Interviewer: A phenylalanine sits on a helix of limonene-1,2-epoxide hydrolase, with lysines and acidic residues nearby. That patch is the target site for an 83-residue minibinder.

The target sequence is: MWGRRDIIIISAAATLSACTAKTNHTKGKMQMTSRFDQFKSVIEAWKRKDVDAVIDAMSDDIVWHYAAAIAPAARGKKEARAFLDKFGAGIGEVSWRIFHYAETENRLFVEGVDEYVTTKGVKVAAPYAGVIEFSGDKISAWRDYVDRGVIDSMKAGNPYPDQVKELINRPAQ

The starting binder is: MSAEEILEEFVERVERAIPDPDERPDIRREFDEALDALRRSPLADRLNDDDLEFLLLRELVRLDDEYPGIGEEFIEEFIKRAA

Here is the predicted structure of the unmutated complex.
């Protein structure tokens, strides 16, 4: 695939040491953990109810806006754990799906659905956008953007409106 | 039981467990101040019971930082009641 290499090199890598100076475009680089892979492993831990693993992925000074711009943040691992323990006590099954993402070196932007079934059998599947910031290999900030009215309506057992169904019925990663 | 009623019960239990007021956080005042600030927000109508319960949990976490074990017991009991 010689023409493919020329395109990549011309785009800056060809000028020596571009974004691939160290390792960025080797197959070994593509096997390294990306920010999406790091976040997805946290979501998989949450699906297993493995709170220890979720908290271990956080920095000591984590700031977690679980309802960004609405509710006060959880600050530090103790508050984050207390929130997860309380929230987890009311849910039975976690599905969480991610449709799209974009990342930089220390930030991840995701679009998906915050999805779970309560211990009383009520399904919640709220359209979700998130911003996750990293310090080294730890999550240092996490902002969850959801519509609280949509969540509250689903928890009350109301049918999903069409504009919600359209957003949540997309192929996941 | 409302988050305020749960708070009053836990305040009474904290006072029994740590009777010297100079050695315990004023959980009621801190909760009332945080709730008042949220209620003055133009977004106040968007707060729900989970937010109020989390505010109490934050105060219990602070208690556990000052008095390890006691705060943890209250956090565990609160989660059980909220479930």
């Amino acid at each position: 695939m010689w023409g493919r290499r020329d395109i990549i090199i011309i785009s800056a890598a060809a000028t020596l040491s571009a974004c691939t100076a160290k390792t960025n475009h080797t197959k070994g680089k593509m096997q390294m953990t990306s920010r999406f892979d790091q976040f997805k492993s946290v979501i998989e831990a949450w699906k297993r109810k493995d709170v220890d693993a979720v908290i271990d992925a956080m920095s000591d000074d984590i700031v977690w806006h679980y309802a960004a711009a609405i509710a006060p943040a959880a600050r530090g691992k103790k508050e984050a754990r207390a929130f997860l323990d309380k929230f987890g006590a009311g849910i039975g099954e976690v599905s969480w799906r991610i449709f799209h993402y974009a990342e930089t070196e220390n930030r991840l932007f995701v679009e998906g659905v915050d999805e779970y079934v309560t211990t009383k059998g009520v399904k919640v599947a709220a359209p979700y956008a998130g911003v996750i910031e990293f310090s080294g290999d730890k999550i240092s900030a996490w902002r969850d953007y959801v519509d609280r009215g949509v969540i509250d309506s689903m928890k009350a057992g109301n049918p999903y409106p069409d504009q919600v169904k359209e957003l949540i019925n997309r192929p996941a990663q | 039981m409302s988050a305020e009623e749960i708070l009053e019960e836990f305040v009474e239990r904290v006072e029994r467990a740590i009777p010297d007021p100079d050695e315990r956080p004023d959980i009621r005042r801190e909760f009332d101040e945080a709730l008042d600030a949220l209620r003055r927000s133009p977004l106040a109508d968007r707060l729900n019971d989970d937010d109020l319960e989390f505010l109490l949990l934050r105060e219990l976490v602070r208690l556990d930082d000052e008095y390890p074990g006691i705060g943890e017991e209250f956090i565990e009991e609160f989660i059980k009641r909220a479930a």

How do they meet?

Designer: Every structure here is a prediction, and every effect on binding is computed from those structures, not measured. The phenylalanine is the target's Phe83, and the binder's third helix lies across it, pairing its acidic side chains with target Lys78, Lys86, Arg148 and Lys155. The fourth helix and the chain's end rest against target Asp85, Lys86 and Ala89.

Interviewer: What does the binder mutant L43V+D51V do?

Designer: Loop residue Leu43 grazes target Ala69. Asp51, in the third helix, hydrogen-bonds to target Tyr66, touches Ala71 and forms a salt bridge with Arg148. The calculation disfavors the pair. Val43 meets target Ile70, while Val51 keeps only Ala71. Losing the polar contacts probably hurts, though the two mutations are not separated.

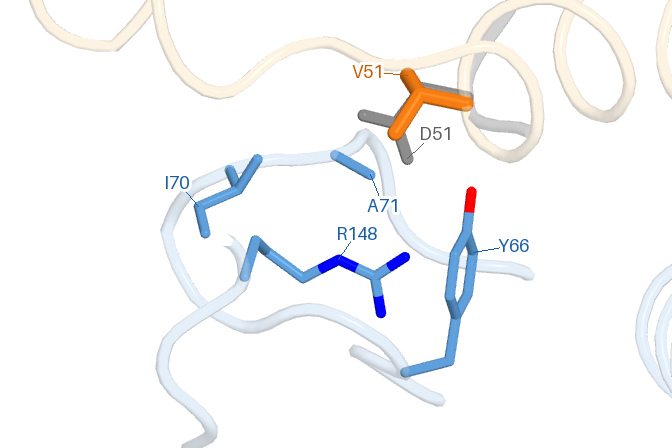
D51V is shown with the old side chain gray, the new one orange, and target Tyr66, Ile70, Ala71 and Arg148 blue. In every panel, a dashed line is a polar contact in that particular model; the text counts only contacts that most of the models share.

Interviewer: And D51V+D65F?

Designer: This replaces the same Asp51 along with Asp65, which pairs with target Lys78 from the helix's other end. It is expected to be a far weaker binder than the start. No reliable bound arrangement emerges, perhaps because both ends of the helix lose a charged anchor.

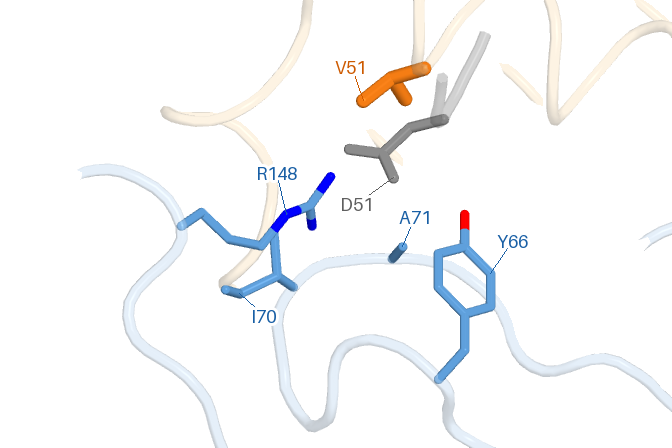
D51V is overlaid on the earlier design's pose, beside target Tyr66, Ile70, Ala71 and Arg148.

Interviewer: What about E53I?

Designer: Glu53, also in the third helix, lies against target Lys86 and pairs with its charge. The mutant is disfavored by the calculation. Isoleucine still touches the lysine but cannot form the salt bridge, which is the likely cost.

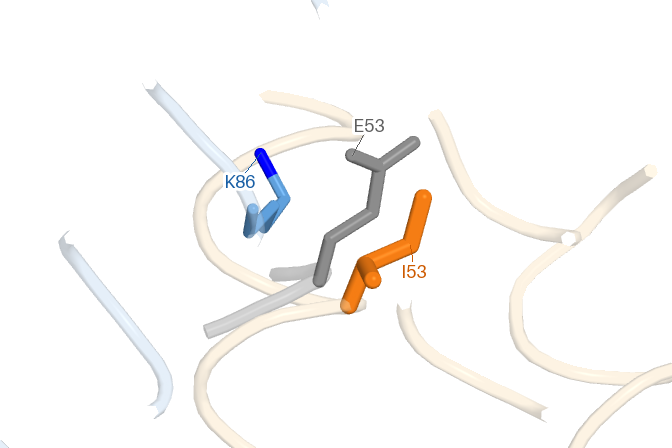
E53I appears beside target Lys86.

Interviewer: How does S2N fare?

Designer: Ser2, at the binder's amino end, has no lasting contact with the target. The calculation favors this mutant, and it becomes the running best. Asn2 has no steady partner either. Elsewhere, binder Ala82 gains target Lys86 and binder Leu55 loses target Pro72, but the contacts do not explain the gain.

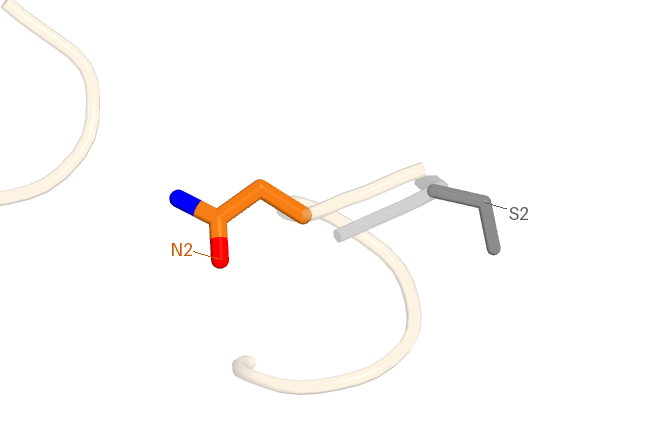
S2N is shown with no target residue near enough to draw.

Interviewer: What happens on adding E59N+I70L?

Designer: Neither Glu59, in the binder's third helix, nor Ile70, in its fourth, steadily touches the target. Predicted binding is about the same, so the running best stays. The replacements also remain off the interface. Binder Arg58 gains a hydrogen bond to the backbone of target Ala73, perhaps offsetting one lost between binder Arg46's backbone and target Arg148.

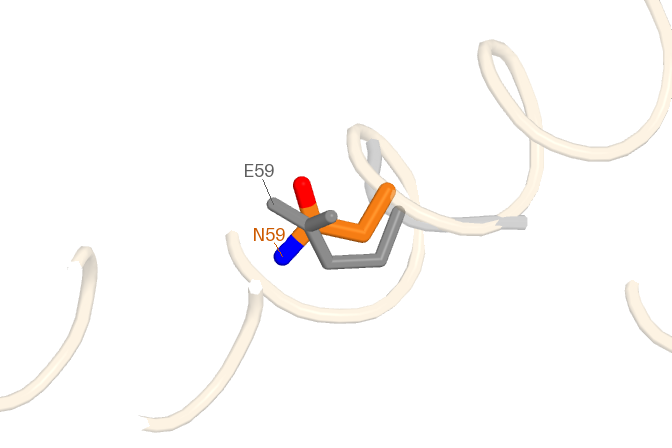
E59N is shown without target residues, none being close.

Interviewer: And F54M+V61A?

Designer: Both sit in the third helix. Phe54 nestles among target Tyr66, Ala73, Ala74 and Phe83, and Val61 rests on target Lys78 and Glu79. A much weaker binder is expected. Met54 keeps only Tyr66 and Phe83, while Ala61 retains valine's neighbours. The binder shifts, and its Asp51 loses the hydrogen bond to target Tyr66. Either mutation could be responsible.

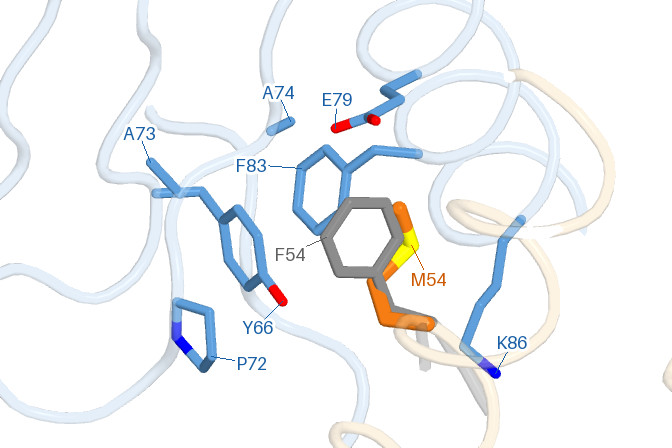
F54M is drawn among target residues including Tyr66, Ala73, Ala74 and Phe83.

Interviewer: What about D50E+V61A?

Designer: Asp50, early in the third helix, forms salt bridges with target Lys86 and Lys155, and Val61 again starts against target Lys78 and Glu79. The calculation strongly disfavors the combination. It finds no dependable placement for the binder, so there are no new contacts to interpret. Sharing V61A with the previous mutant makes that mutation a suspect, without proving it.

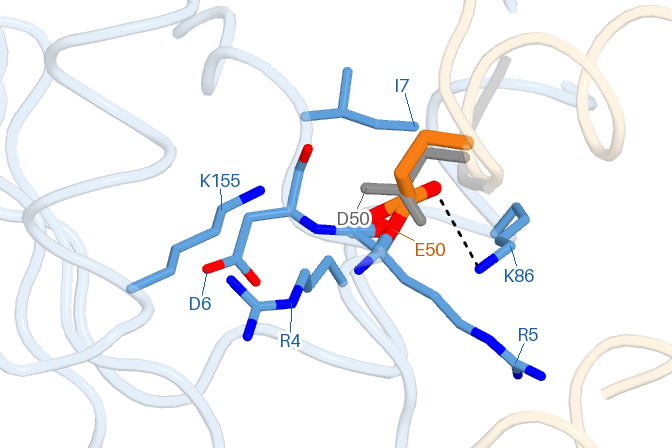
D50E is shown with target residues including Lys86 and Lys155.

Interviewer: How about D65F+A82M?

Designer: Asp65 pairs with target Lys78, and the binder's Ala82, in the fourth helix, touches target Lys86. This is expected to be a weaker binder than the running best. Phe65 only brushes Lys78, and Met82 finds no steady partner. Either lost lysine contact could account for it.

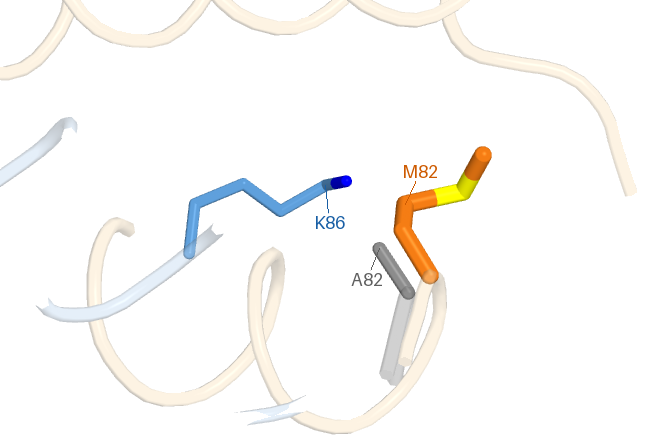
A82M appears next to target Lys86.

Interviewer: What does F54M+A82T do?

Designer: Phe54 starts against target Tyr66, Ala73, Ala74 and Phe83, and binder Ala82 against target Lys86. The pair is favored by the calculation and joins S2N in the running best. In a shifted pose, Met54 contacts target Tyr66, Phe83, Lys86 and Phe87, and Thr82 hydrogen-bonds through its backbone to Lys86. Binder Leu57 and Arg58 both reach Phe83, and Arg58 bonds to the backbone of target Ala73. Flexible methionine may let the helix settle among the aromatic rings, but neither mutation can take the credit alone.

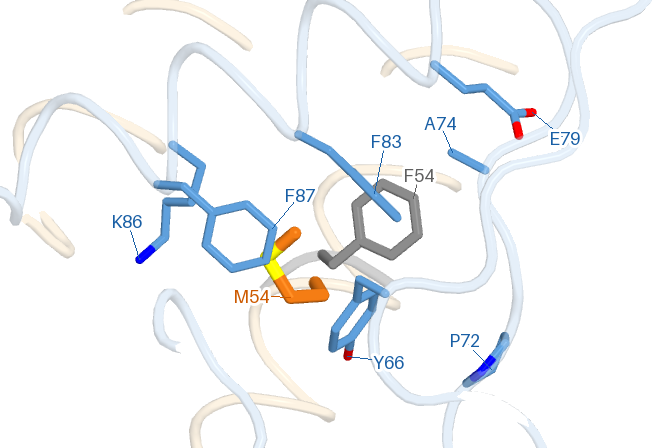
F54M is shown amid target residues including Tyr66, Phe83, Lys86 and Phe87.

Interviewer: And V61A by itself?

Designer: Val61 still leans on target Lys78 and Glu79. Shortening it is heavily disfavored by the calculation. Alanine touches the same residues, but the binder moves, separating its Asp51 from the bond with target Tyr66 and its Met54 from target Phe87. Valine's bulk probably props the helix in position, which fits both earlier mutants containing V61A.

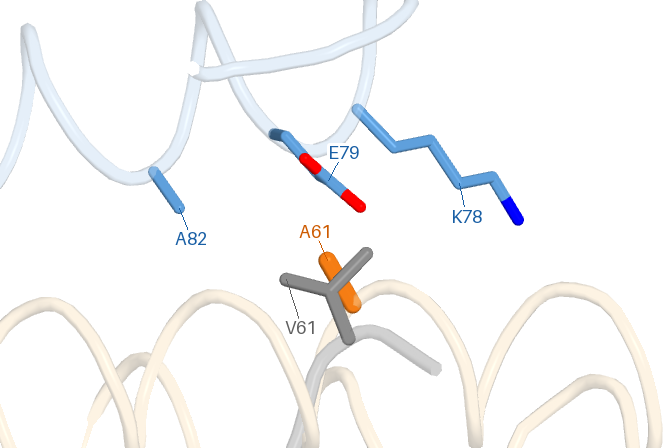
V61A is drawn with target Lys78, Glu79 and Ala82.

Interviewer: What about D45M?

Designer: Asp45 lies in a binder loop without a steady target partner. The mutant is expected to be a weaker binder. Met45 has no partner either, so the contacts leave this unexplained.

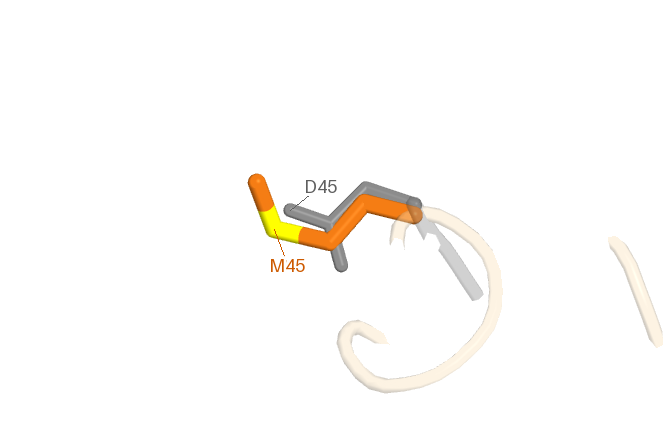
D45M appears with no target residue close enough to include.

Interviewer: How does D64S fare?

Designer: Asp64, late in the third helix, forms a salt bridge with target Lys78. The calculation disfavors serine here. Ser64 makes no lasting contact, the pose changes, and binder Arg62 loses a salt bridge with target Glu79. The negative charge probably helps hold down this end of the helix.

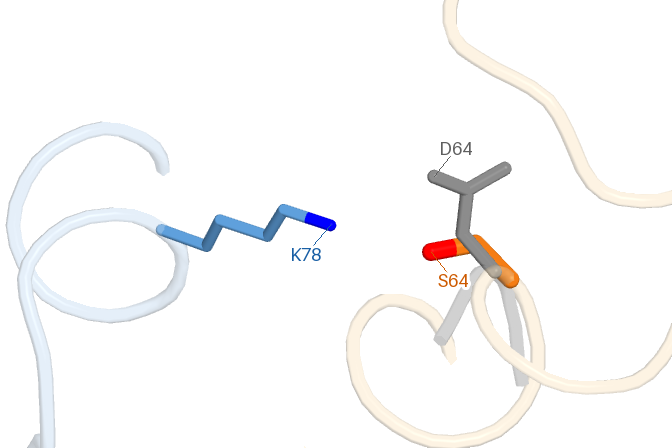
D64S is shown beside target Lys78.

Interviewer: And D50V+A83L?

Designer: In the current running best, Asp50 no longer has a steady contact, while the binder's terminal Ala83 touches target Ala89. Expect a far weaker binder. Val50 reaches target Phe83 and Leu83 adds target Asp85, but the pose shifts. Binder Met54 loses target Phe87, and binder Leu57 loses target Phe83 and Lys86. The new hydrophobic contacts may come at the expense of central packing.

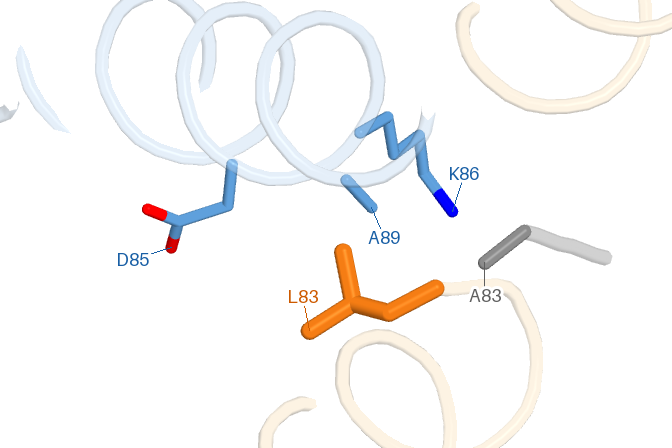
A83L is drawn with target Asp85, Lys86 and Ala89.

Interviewer: What does L57R do?

Designer: Leu57, midway along the third helix, sits against the target's Ala82, Phe83 and Lys86. Arginine is strongly disfavored by the calculation, which yields no trustworthy pose. A long, positive side chain probably fits poorly on a hydrophobic patch beside a lysine.

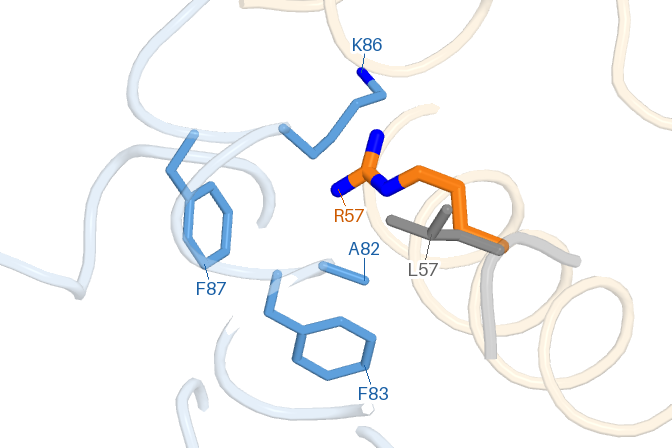
L57R is overlaid on the earlier design's pose, with target Ala82, Phe83, Lys86 and Phe87.

Interviewer: What about E53Y+R58Q?

Designer: Glu53 pairs with target Lys86. Arg58 bonds to the backbone of target Ala73 and lies along target Glu79 and Phe83. This mutant is expected to bind much more weakly. Tyr53 touches Lys86 without a salt bridge. Gln58 keeps the Ala73 bond and adds one to Glu79, but leaves Phe83. Binder Met54 and Leu57 also lose packing. The lost charge pair and looser centre may both contribute.

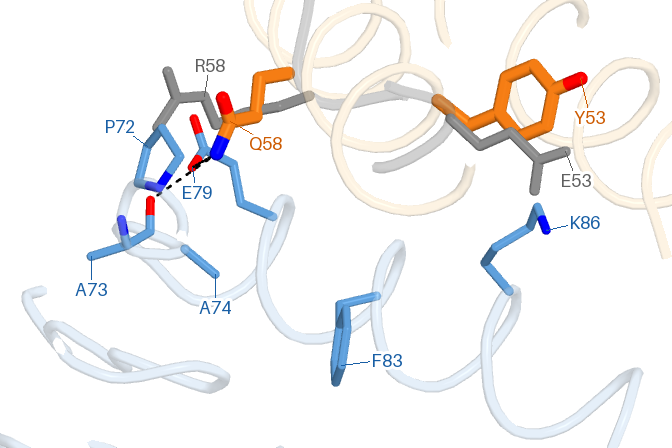
R58Q and E53Y are shown with target residues including Ala73, Glu79, Phe83 and Lys86.

Interviewer: How about I79E?

Designer: The binder's Ile79, in the fourth helix, rests against target Asp85 and Lys86. The calculation disfavors the mutation by a wide margin. The new glutamate sits near Asp85, and the binder shifts, losing several central contacts. Repulsion between the acids is a likely cause.

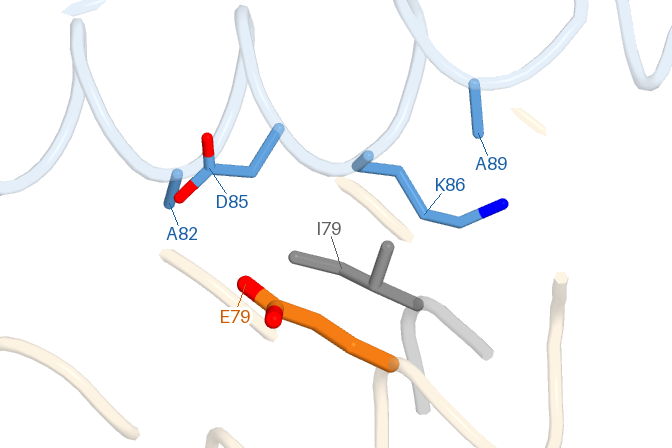
I79E appears with target Ala82, Asp85, Lys86 and Ala89.

Interviewer: And D50E by itself?

Designer: Asp50 has no steady partner in the running best. The mutant is expected to be a stronger binder and is carried forward. Glu50 touches target Phe87 and forms a salt bridge with target Lys155, probably thanks to its extra methylene. Its earlier poor showing plausibly reflects the accompanying V61A, though the background also differs.

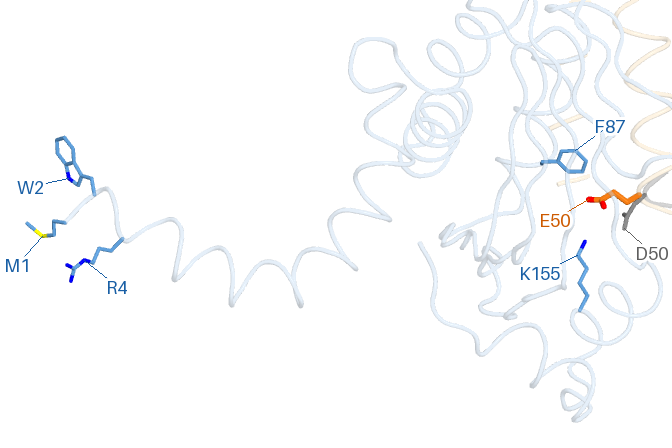
D50E is drawn with target residues including Phe87 and Lys155.

Interviewer: Which design is best overall?

Designer: It is S2N+D50E+F54M+A82T, which has a confidently predicted interface and is expected to be a far stronger binder than the start.

Its sequence is: MNAEEILEEFVERVERAIPDPDERPDIRREFDEALDALRRSPLADRLNDEDLEMLLLRELVRLDDEYPGIGEEFIEEFIKRTA

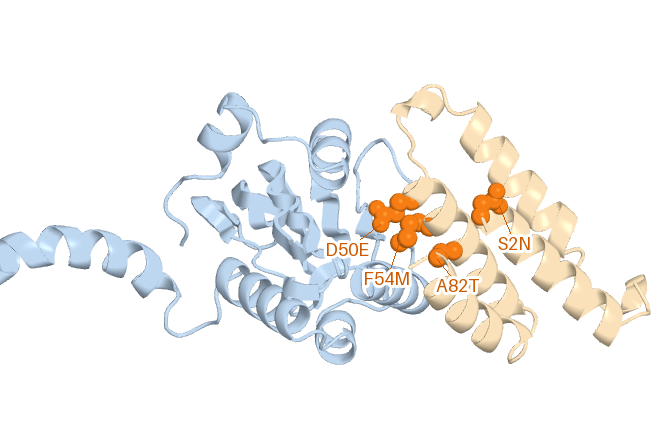
The whole final complex shows the target in pale blue, the binder in pale orange, and side chains that differ from the start as orange spheres.

Interviewer: What does this target want from a binder?

Designer: The predictions favor a helix with a hydrophobic centre and acidic ends. In the centre, binder Met54, Leu57 and the long side chain of Arg58 cover target Phe83, with methionine favored in the company of Thr82. Binder position 61 appears to need more bulk than alanine, and Ile79 supplies an uncharged surface beside target Asp85.

Around that centre, the favored design matches binder acids to target bases: Glu50 to Lys155, Asp51 to Arg148 with a hydrogen bond to Tyr66, Glu53 to Lys86, and Asp64 and Asp65 to Lys78. The evidence is most direct at positions 50, 53 and 64, where single mutations isolate the effect.

The predictions argue against neutralizing those acids, shrinking Val61, or putting arginine at 57 or glutamate at 79. They also suggest that extra contacts at the edge are a poor trade when the packing around target Phe83 and Phe87 loosens.